The starting design is a 65-residue helical minibinder that rests its first and third helices against CD209 antigen-like protein A isoform X1, from Mugil cephalus. Every structure here is model-generated, and every effect on binding is predicted by scoring those structures rather than measured.

Target sequence: MKWSWYIFLPSHTVIENTEAKLNDTTRDRDELKEKLNVCEARLNVTIRDKDALKERLNVCGDYSRQGWVHFGGSLYYISSEQKSWQDSRSDCQQRGADLVVINSREEQEFTRQFQKVTWIGLTDRETEGKWMWVDGTPLTMSFWGNGEPNSHDGNDEDCGEMKFLDNENSWNDKPCDIETVWICEKLLSVA

Starting design: QERPVTPEELEVLIEVLREVMEDNGVSPEVQDRAVERVRKAAKGENGLEELIWIAGEALVEALRQ

Modelled complex:
């Protein structure tokens, strides 16, 4: 119950603003490339890219110190606590993230390698039987275990979990109120 | 999906990593080890985003020494 995430809020906001400036600078450089001589383009890249890289380096260090890991352009956090699906999602959102959305086989393998039964960002709470990711996209690529989803115990509202850890097809549906470990995902902006 | 890192991008990243370590009083020996970790990762076809992450990890480890 300490102040770790609270301590990082101001630093997180400042770093995101700095990243936006880098993106704008890079875009402006590309647009003016044909008009500017090499000296001006080189000067902008040297000064602004280094400042942005320095701040980015510090951001990456801070997330690494907090226990996040990087894969495929996203940061991932696996909890040490157990919470319901909704409370897990809320925790991710307080960290500036959301429950993990699995978009590829490579991401499925990476997240399965945590080797813990975990909530993922998948649910059919809005419309029974219609599974949706937390980012609003419909489920198109899936890794359900054999016989899943099976609407365990007849509940109307189920949530997705990574459960069958020795199999690529590892997802299970579970009542959303059950408490378990969860995985957050935060996309990193790059430009 | 990430494109390969150019040599120029790698050297700028390493320069910045060294600057941060130097500003924090990291010894040259520790700096060299952190830089070598990033250079080794660059040979593994990592993109710029992954190398920046690896550099951040190396920085945290260097600051603990």
């Amino acid at each position: 119950m300490k102040w770790s995430w609270y301590i990082f809020l101001p630093s997180h906001t400042v770093i995101e603003n700095t990243e936006a400036k880098l993106n704008d600078t890079t875009r402006d450089r590309d647009e003016l490339k044909e008009k500017l001589n090499v000296c001006e383009a080189r000067l902008n890249v040297t000064i602004r890219d280094k400042d942005a890289l320095k701040e980015r380096l510090n951001v990456c260090g801070d997330y690494s110190r907090q226990g996040w890991v990087h894969f495929g352009g996203s940061l991932y956090y696996i909890s040490s606590e157990q919470k319901s699906w909704q409370d897990s999602r809320s925790d991710c959102q307080q960290r500036g993230a959301d429950l993990v959305v699995i978009n590829s086989r490579e991401e499925q393998e990476f997240t399965r390698q945590f080797q813990k039964v975990t909530w993922i960002g998948l649910t059919d709470r809005e419309t029974e039987g219609k599974w949706m990711w937390v980012d609003g996209t419909p489920l198109t690529m899936s890794f359900w275990g054999n016989g899943e989803p099976n609407s365990h115990d007849g509940n109307d509202e189920d949530c997705g979990e990574m459960k069958f850890l020795d199999n690529e097809n590892s997802w299970n549906d579970k009542p959303c109120d059950i408490e378990t470990v969860w995985i957050c995902e935060k996309l990193l902006s790059v430009a | 999906q990430e494109r390969p890192v150019t040599p120029e991008e790698l050297e700028v990243l390493i320069e910045v990593l060294r600057e941060v370590m130097e500003d924090n009083g990291v010894s040259p020996e520790v700096q060299d080890r952190a830089v070598e970790r990033v250079r080794k990762a660059a040979k593994g076809e990592n993109g710029l985003e992954e190398l920046i992450w690896i550099a951040g990890e190396a920085l945290v480890e260097a600051l603990r020494q």

On binder helix 1, Val16, Leu17 and Val20 lie along a helical stretch of the target that presents Lys50, Leu53, Lys54 and Leu57. Binder Glu15 and Glu19 form salt bridges with the two lysines. On helix 3, binder Trp53 nestles among target Cys60, Tyr63, Ser64, Trp68, Val69, His70 and Leu75. Around it, binder Glu49 pairs with target Arg56, Glu50 hydrogen-bonds to target His70, and Ile52, Leu59 and Val60 add nonpolar contact. All edits are to the binder, and the starting design is the first running best.

## Design 1

Q: What happens with p.Glu19Leu in helix 1 plus p.Glu50Asn and p.Glu57Asp in helix 3?

A: Predicted affinity decreases sharply, and the binder has no reliable modelled placement. Leucine cannot keep Glu19's salt bridge with target Lys54, and the shorter asparagine may not reach target His70. Glu57 only grazed target Ser64. Which edit matters most cannot be separated.

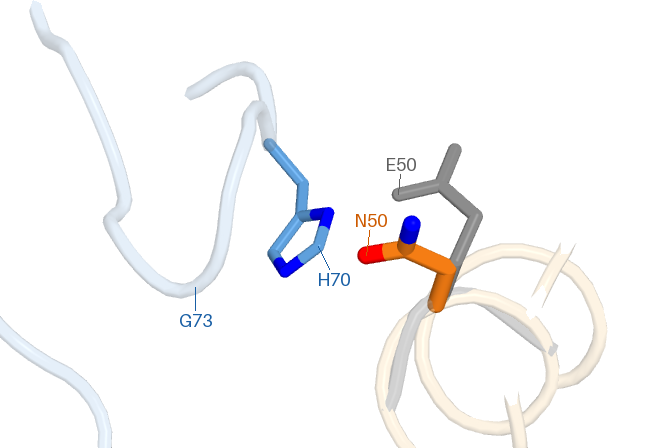
Binder p.Glu50Asn overlaid on the earlier pose near target His70 and Gly73, with the old side chain gray, the new one orange and target residues blue. Throughout, dashed lines are the polar contacts of just the one model drawn; the description keeps to bonds found in a majority of the models.

## Design 2

Q: How does the binder fare with p.Val16Tyr and p.Glu50Arg, one on each contacting helix?

A: There is a large decrease in predicted affinity, with no dependable pose. Val16 fitted against target Lys50, Leu53 and Lys54, where a tyrosine ring may be too bulky. Arginine replaces the carboxylate that hydrogen-bonded to target His70 with a positive group. Either edit could be responsible.

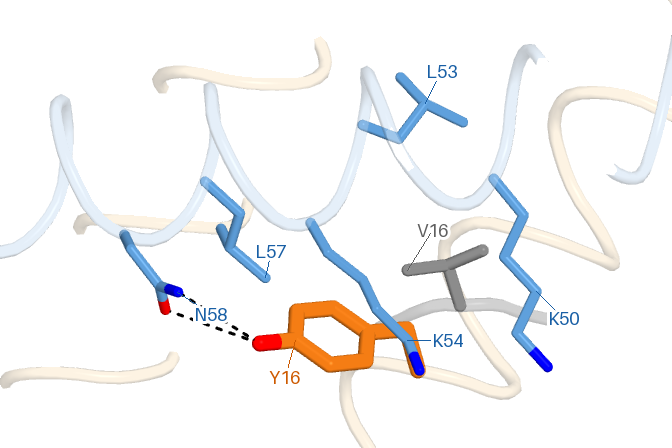
Binder p.Val16Tyr with target Lys50, Leu53, Lys54 and Leu57.

## Design 3

Q: What follows from reversing a charge on helix 3 with p.Glu49Arg?

A: Predicted affinity decreases. The salt bridge with target Arg56 disappears, and the new arginine leans on target Ser189 instead. Binder Glu50 also loses its hydrogen bond to His70, and binder Trp53 its contact with Val69. A position facing an arginine appears to need negative charge.

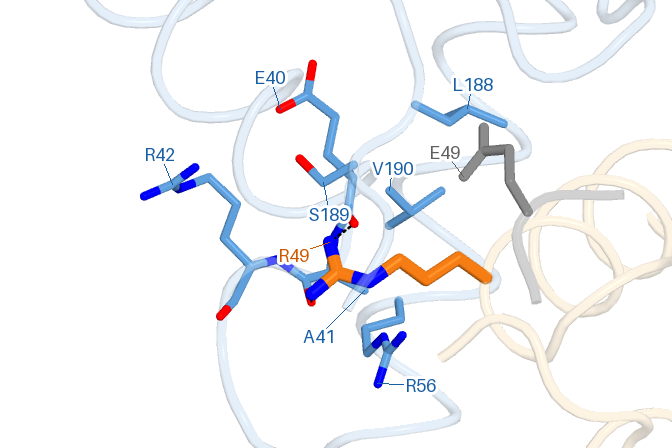
Binder p.Glu49Arg with target Arg56, Leu188 and Ser189.

## Design 4

Q: What does p.Trp53Thr, in the middle of helix 3, do?

A: It decreases predicted affinity greatly, leaving the binder's position uncertain. The tryptophan's broad ring spanned the target from Cys60 and Tyr63 to His70 and Leu75. Threonine is probably far too small to cover that largely nonpolar surface. This lone edit points to binder Trp53 as an anchor.

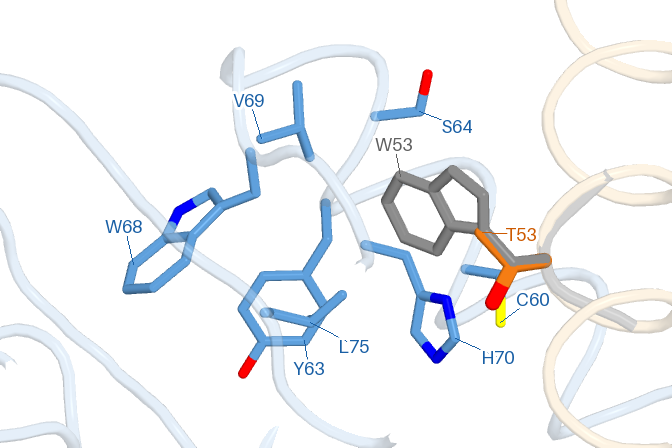
Binder p.Trp53Thr overlaid on the earlier pose, with target Cys60, Tyr63, Trp68, His70 and Leu75.

## Design 5

Q: What is the effect of two new arginines, p.Leu17Arg and p.Glu57Arg?

A: Predicted affinity decreases steeply, and no trustworthy complex emerges. Binder Leu17 made a nonpolar contact with target Leu57, a poor partner for a charged group. Binder Glu57 had little contact to lose, but both edits add positive charge toward a target helix rich in lysine and arginine. Their separate effects are unknown.

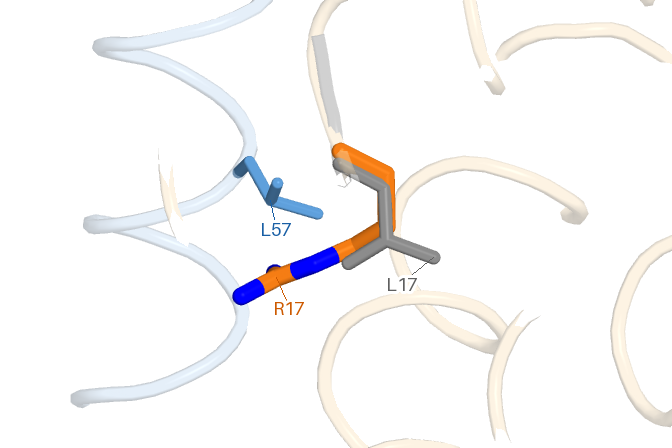
Binder p.Leu17Arg overlaid on the earlier pose beside target Leu57.

## Design 6

Q: How do p.Glu50Lys and p.Leu59Arg, both on helix 3, turn out?

A: The pair decreases predicted affinity. Binder Lys50 only brushes target His70, losing the glutamate's hydrogen bond. Binder Arg59 keeps the leucine's contact with target Leu57 and adds a hydrogen bond to Asn58, but it sits close to the like-charged target Arg65. Repulsion there, the lost bond to His70, or both may outweigh the gain.

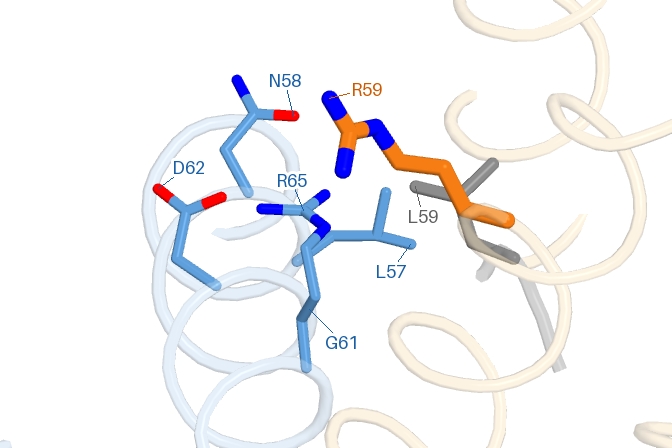
Binder p.Leu59Arg with target Leu57, Asn58 and Arg65.

## Design 7

Q: What comes of combining p.Val16Met, p.Glu50Arg and p.Trp53Asp?

A: A large decrease in predicted affinity results, without a credible binding pose. Aspartate puts a small, charged group where the tryptophan covered nonpolar target surface, which could be enough given design 4. However, the valine against target Leu53 and the glutamate bonded to His70 are replaced too, so no edit can be judged alone.

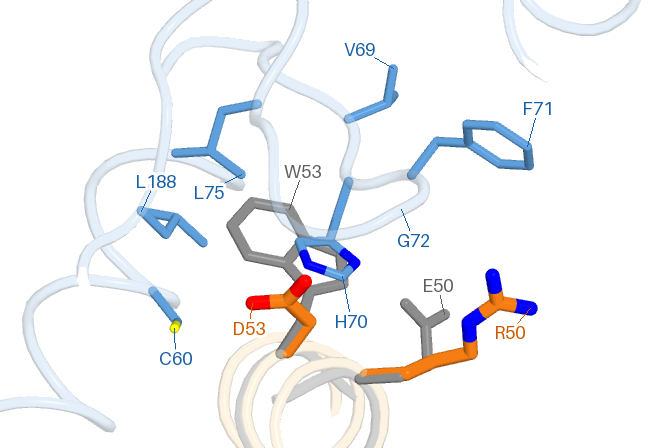
Binder p.Trp53Asp and p.Glu50Arg overlaid on the earlier pose, with target Cys60, Val69, His70 and Leu75.

## Design 8

Q: What happens when p.Glu57Ala shortens a side chain on helix 3?

A: Predicted affinity increases, and this design becomes the running best. Alanine grazes target Ser64 just as glutamate did. Some contacts elsewhere actually fade: binder Leu17 with target Leu57, Trp53 with Ser64, and Glu50's packing against His70, although its hydrogen bond stays. The contacts do not explain the gain.

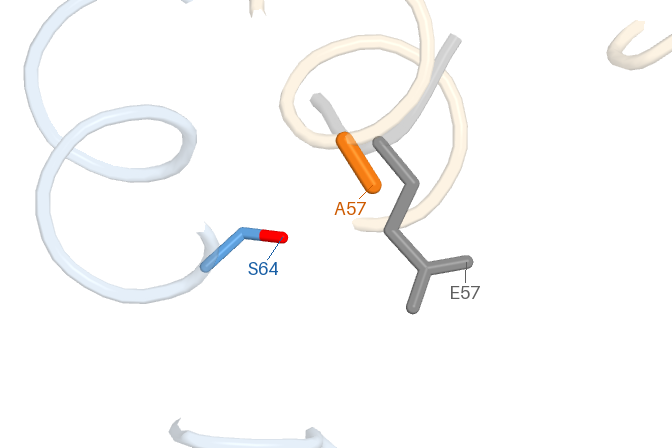
Binder p.Glu57Ala beside target Ser64.

## Design 9

Q: With Ala57 carried forward, what does p.Glu15Asp on helix 1 do?

A: Predicted affinity is essentially unchanged, so the edit is not kept. Glu15 lay against target Lys50 and formed a salt bridge with it, whereas the shorter aspartate scarcely reaches it. Binder Leu17 regains contact with target Leu57. Either that compensates, or this salt bridge contributes little.

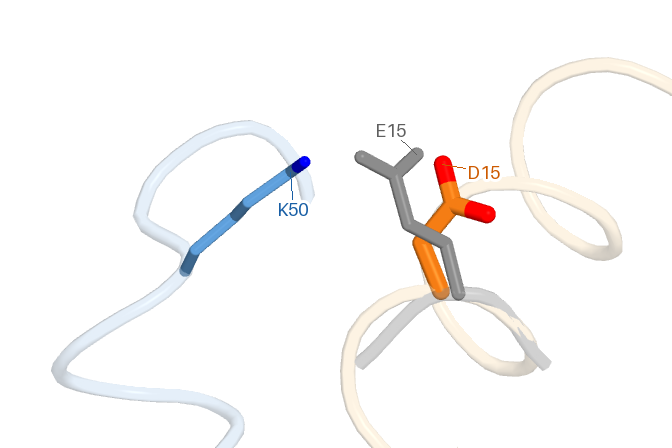
Binder p.Glu15Asp beside target Lys50.

## Design 10

Q: How does the same shortening fare on helix 3, as p.Glu49Asp?

A: Here predicted affinity decreases. Aspartate still forms the salt bridge with target Arg56, so the contacts offer no clear cause. The shorter side chain may hold that pairing in a less favorable geometry in this setting.

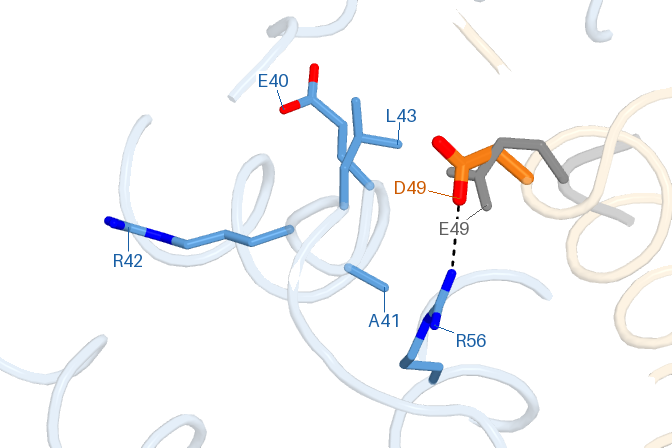
Binder p.Glu49Asp with target Arg42, Leu43 and Arg56.

## Design 11

Q: What does p.Val16Tyr do by itself?

A: Predicted affinity decreases drastically, and the model cannot place the binder with confidence. The compact valine sat between target Lys50, Leu53 and Lys54, and an aromatic ring there plausibly pushes the helices apart. This edit could account for design 2, though that does not show Arg50 to be harmless.

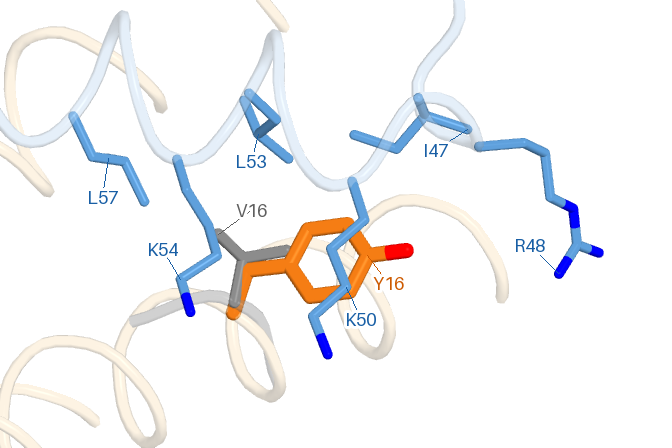
Binder p.Val16Tyr with target Ile47, Lys50, Leu53 and Lys54.

## Design 12

Q: What results from p.Glu9Gln in helix 1 together with p.Val60Thr in helix 3?

A: Predicted affinity decreases by a wide margin. Binder Glu9 rested against target Ile47, while glutamine finds no lasting partner. Thr60 trades the valine's packing against target Gly61 and Arg65 for a hydrogen bond to the Gly61 backbone.

Binder Val12 moves from target Ile47 to Lys50, and Glu19 loses its salt bridge with Lys54, suggesting that helix 1 shifts. Added contacts from binder Leu17 to target Leu57 and from Glu49 to Ser189 do not make up for the changes. Neither edit is isolated.

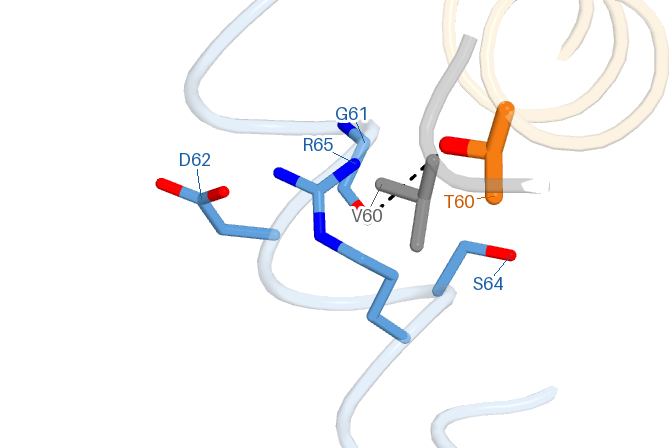
Binder p.Val60Thr with target Gly61, Ser64 and Arg65.

## Design 13

Q: How does the interface respond to p.Leu17Phe on helix 1?

A: Predicted affinity holds about level, and the running best keeps its leucine. Both side chains make only glancing contact with target Leu57. The position seems to have room for a larger nonpolar group without benefiting from it.

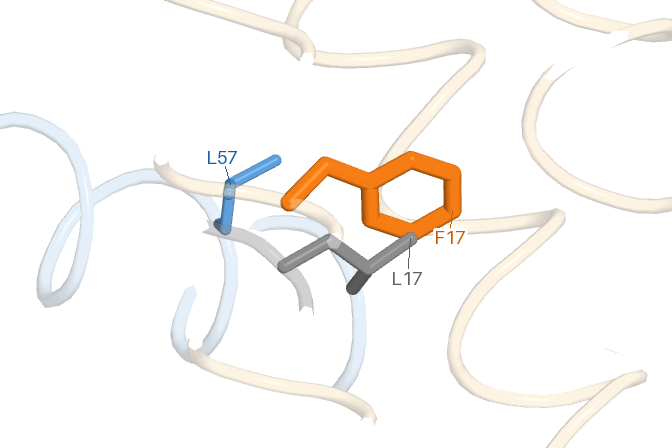
Binder p.Leu17Phe beside target Leu57.

## Design 14

Q: What does one extra carbon do in p.Val20Ile, further along helix 1?

A: It decreases predicted affinity. Isoleucine keeps the valine's contact with target Lys54 and reaches Leu57 as well, so lost contact is not the explanation. The extra bulk may crowd the two helices.

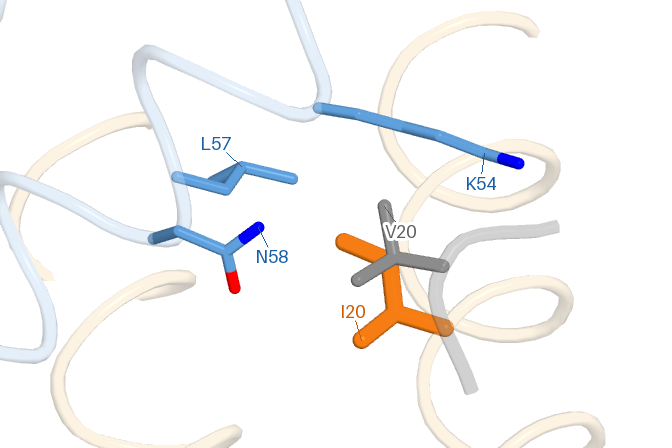
Binder p.Val20Ile with target Lys54, Leu57 and Asn58.

## Design 15

Q: What is the outcome of p.Glu50Asp with p.Ala55Gly, both in helix 3?

A: Predicted affinity decreases, although the contacts look much the same. Binder Asp50 still hydrogen-bonds to target His70, and Gly55, like the alanine, only skims target Leu57. Glycine tends to destabilize helices and aspartate has less reach than glutamate, but either explanation is conjecture.

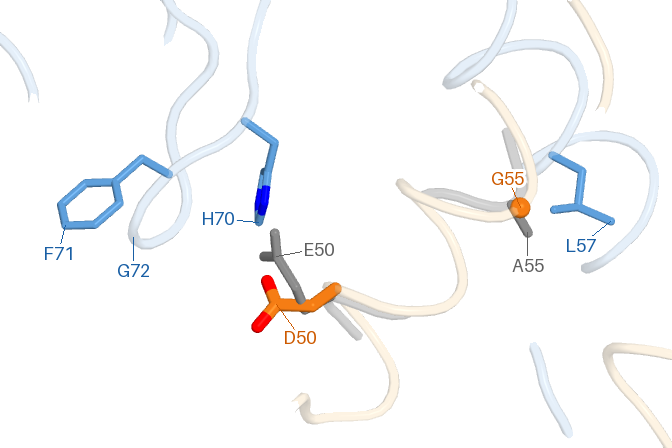
Binder p.Glu50Asp and p.Ala55Gly with target Leu57 and His70.

## Design 16

Q: What happens when p.Leu48Tyr accompanies p.Glu49Asp on helix 3?

A: Predicted affinity increases, and both edits enter the running best. Binder Leu48 lay against target Ile47, whereas the tyrosine just brushes Leu53. Asp49 keeps the salt bridge with target Arg56 and now also nestles against Arg56, Leu188 and Ser189.

Contacts return between binder Leu17 and target Leu57, Glu50 and His70, and Trp53 and Ser64. Meanwhile, Glu50's hydrogen bond and binder Val12's contact with Ile47 are lost. Since Asp49 alone was unfavorable in design 10, Tyr48 makes the difference in this pairing, perhaps by reseating helix 3.

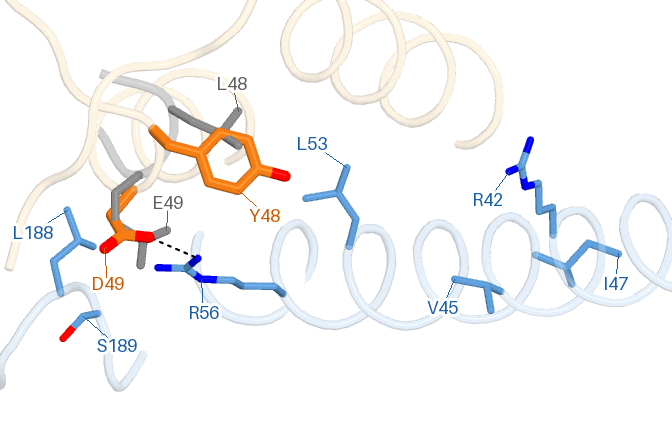
Binder p.Glu49Asp and p.Leu48Tyr with target Ile47, Leu53, Arg56, Leu188 and Ser189.

## Design 17

Q: What do p.Leu13Ile, p.Lys40Arg and p.Ala57Glu, one on each helix, do together?

A: They increase predicted affinity, and all three are kept. Binder Ile13 meets target Leu53 as the leucine did. Position 40, on helix 2, has no persistent target contact with either side chain. Glu57, which reverses design 8, again only grazes target Ser64. These contacts do not account for the gain, and no single edit can be credited.

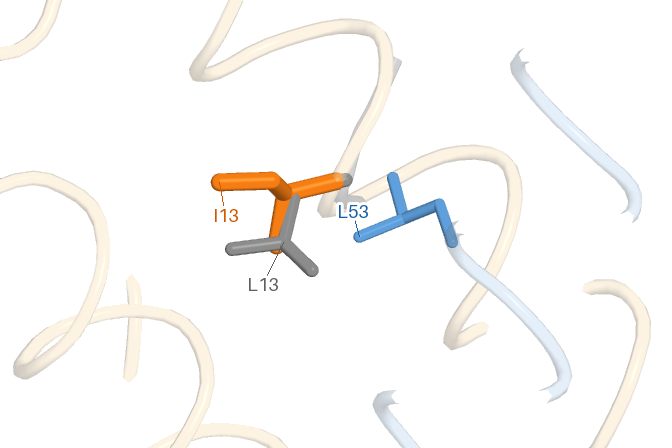
Binder p.Leu13Ile beside target Leu53.

## What the target wants

Design 17 is the best overall, with a confidently modelled interface and predicted affinity far above that of the start. It carries p.Leu13Ile, p.Lys40Arg, p.Leu48Tyr and p.Glu49Asp.

Final design: QERPVTPEELEVIIEVLREVMEDNGVSPEVQDRAVERVRRAAKGENGYDELIWIAGEALVEALRQ

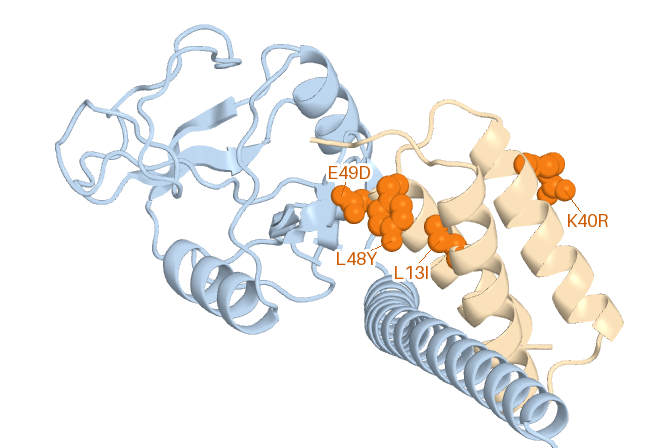
The whole final complex, with the target pale blue, the binder pale orange and side chains that differ from the start shown as orange spheres.

The predictions favor a large aromatic anchor, binder Trp53, against target Cys60, Tyr63, Trp68, His70 and Leu75. They also favor nonpolar side chains along the target helix bearing Leu53 and Leu57: compact valines at binder positions 16 and 20, supported by Ile13, Leu17, Ile52, Leu59 and Val60.

Acidic residues suit the surrounding charges. In the final model, binder Glu15 and Glu19 both pair with target Lys50, and Glu50 again hydrogen-bonds to His70. Binder position 49 needs an acid facing target Arg56, with aspartate favored only when accompanied by Tyr48.

The predictions argue against shrinking the anchor, against tyrosine at position 16 or isoleucine at 20, and against positive charge facing Arg56. Other new positive charges at the interface also appear only in designs with lower predicted affinity, though never as lone edits. An added contact or hydrogen bond is not, by itself, enough to raise predicted affinity for this target.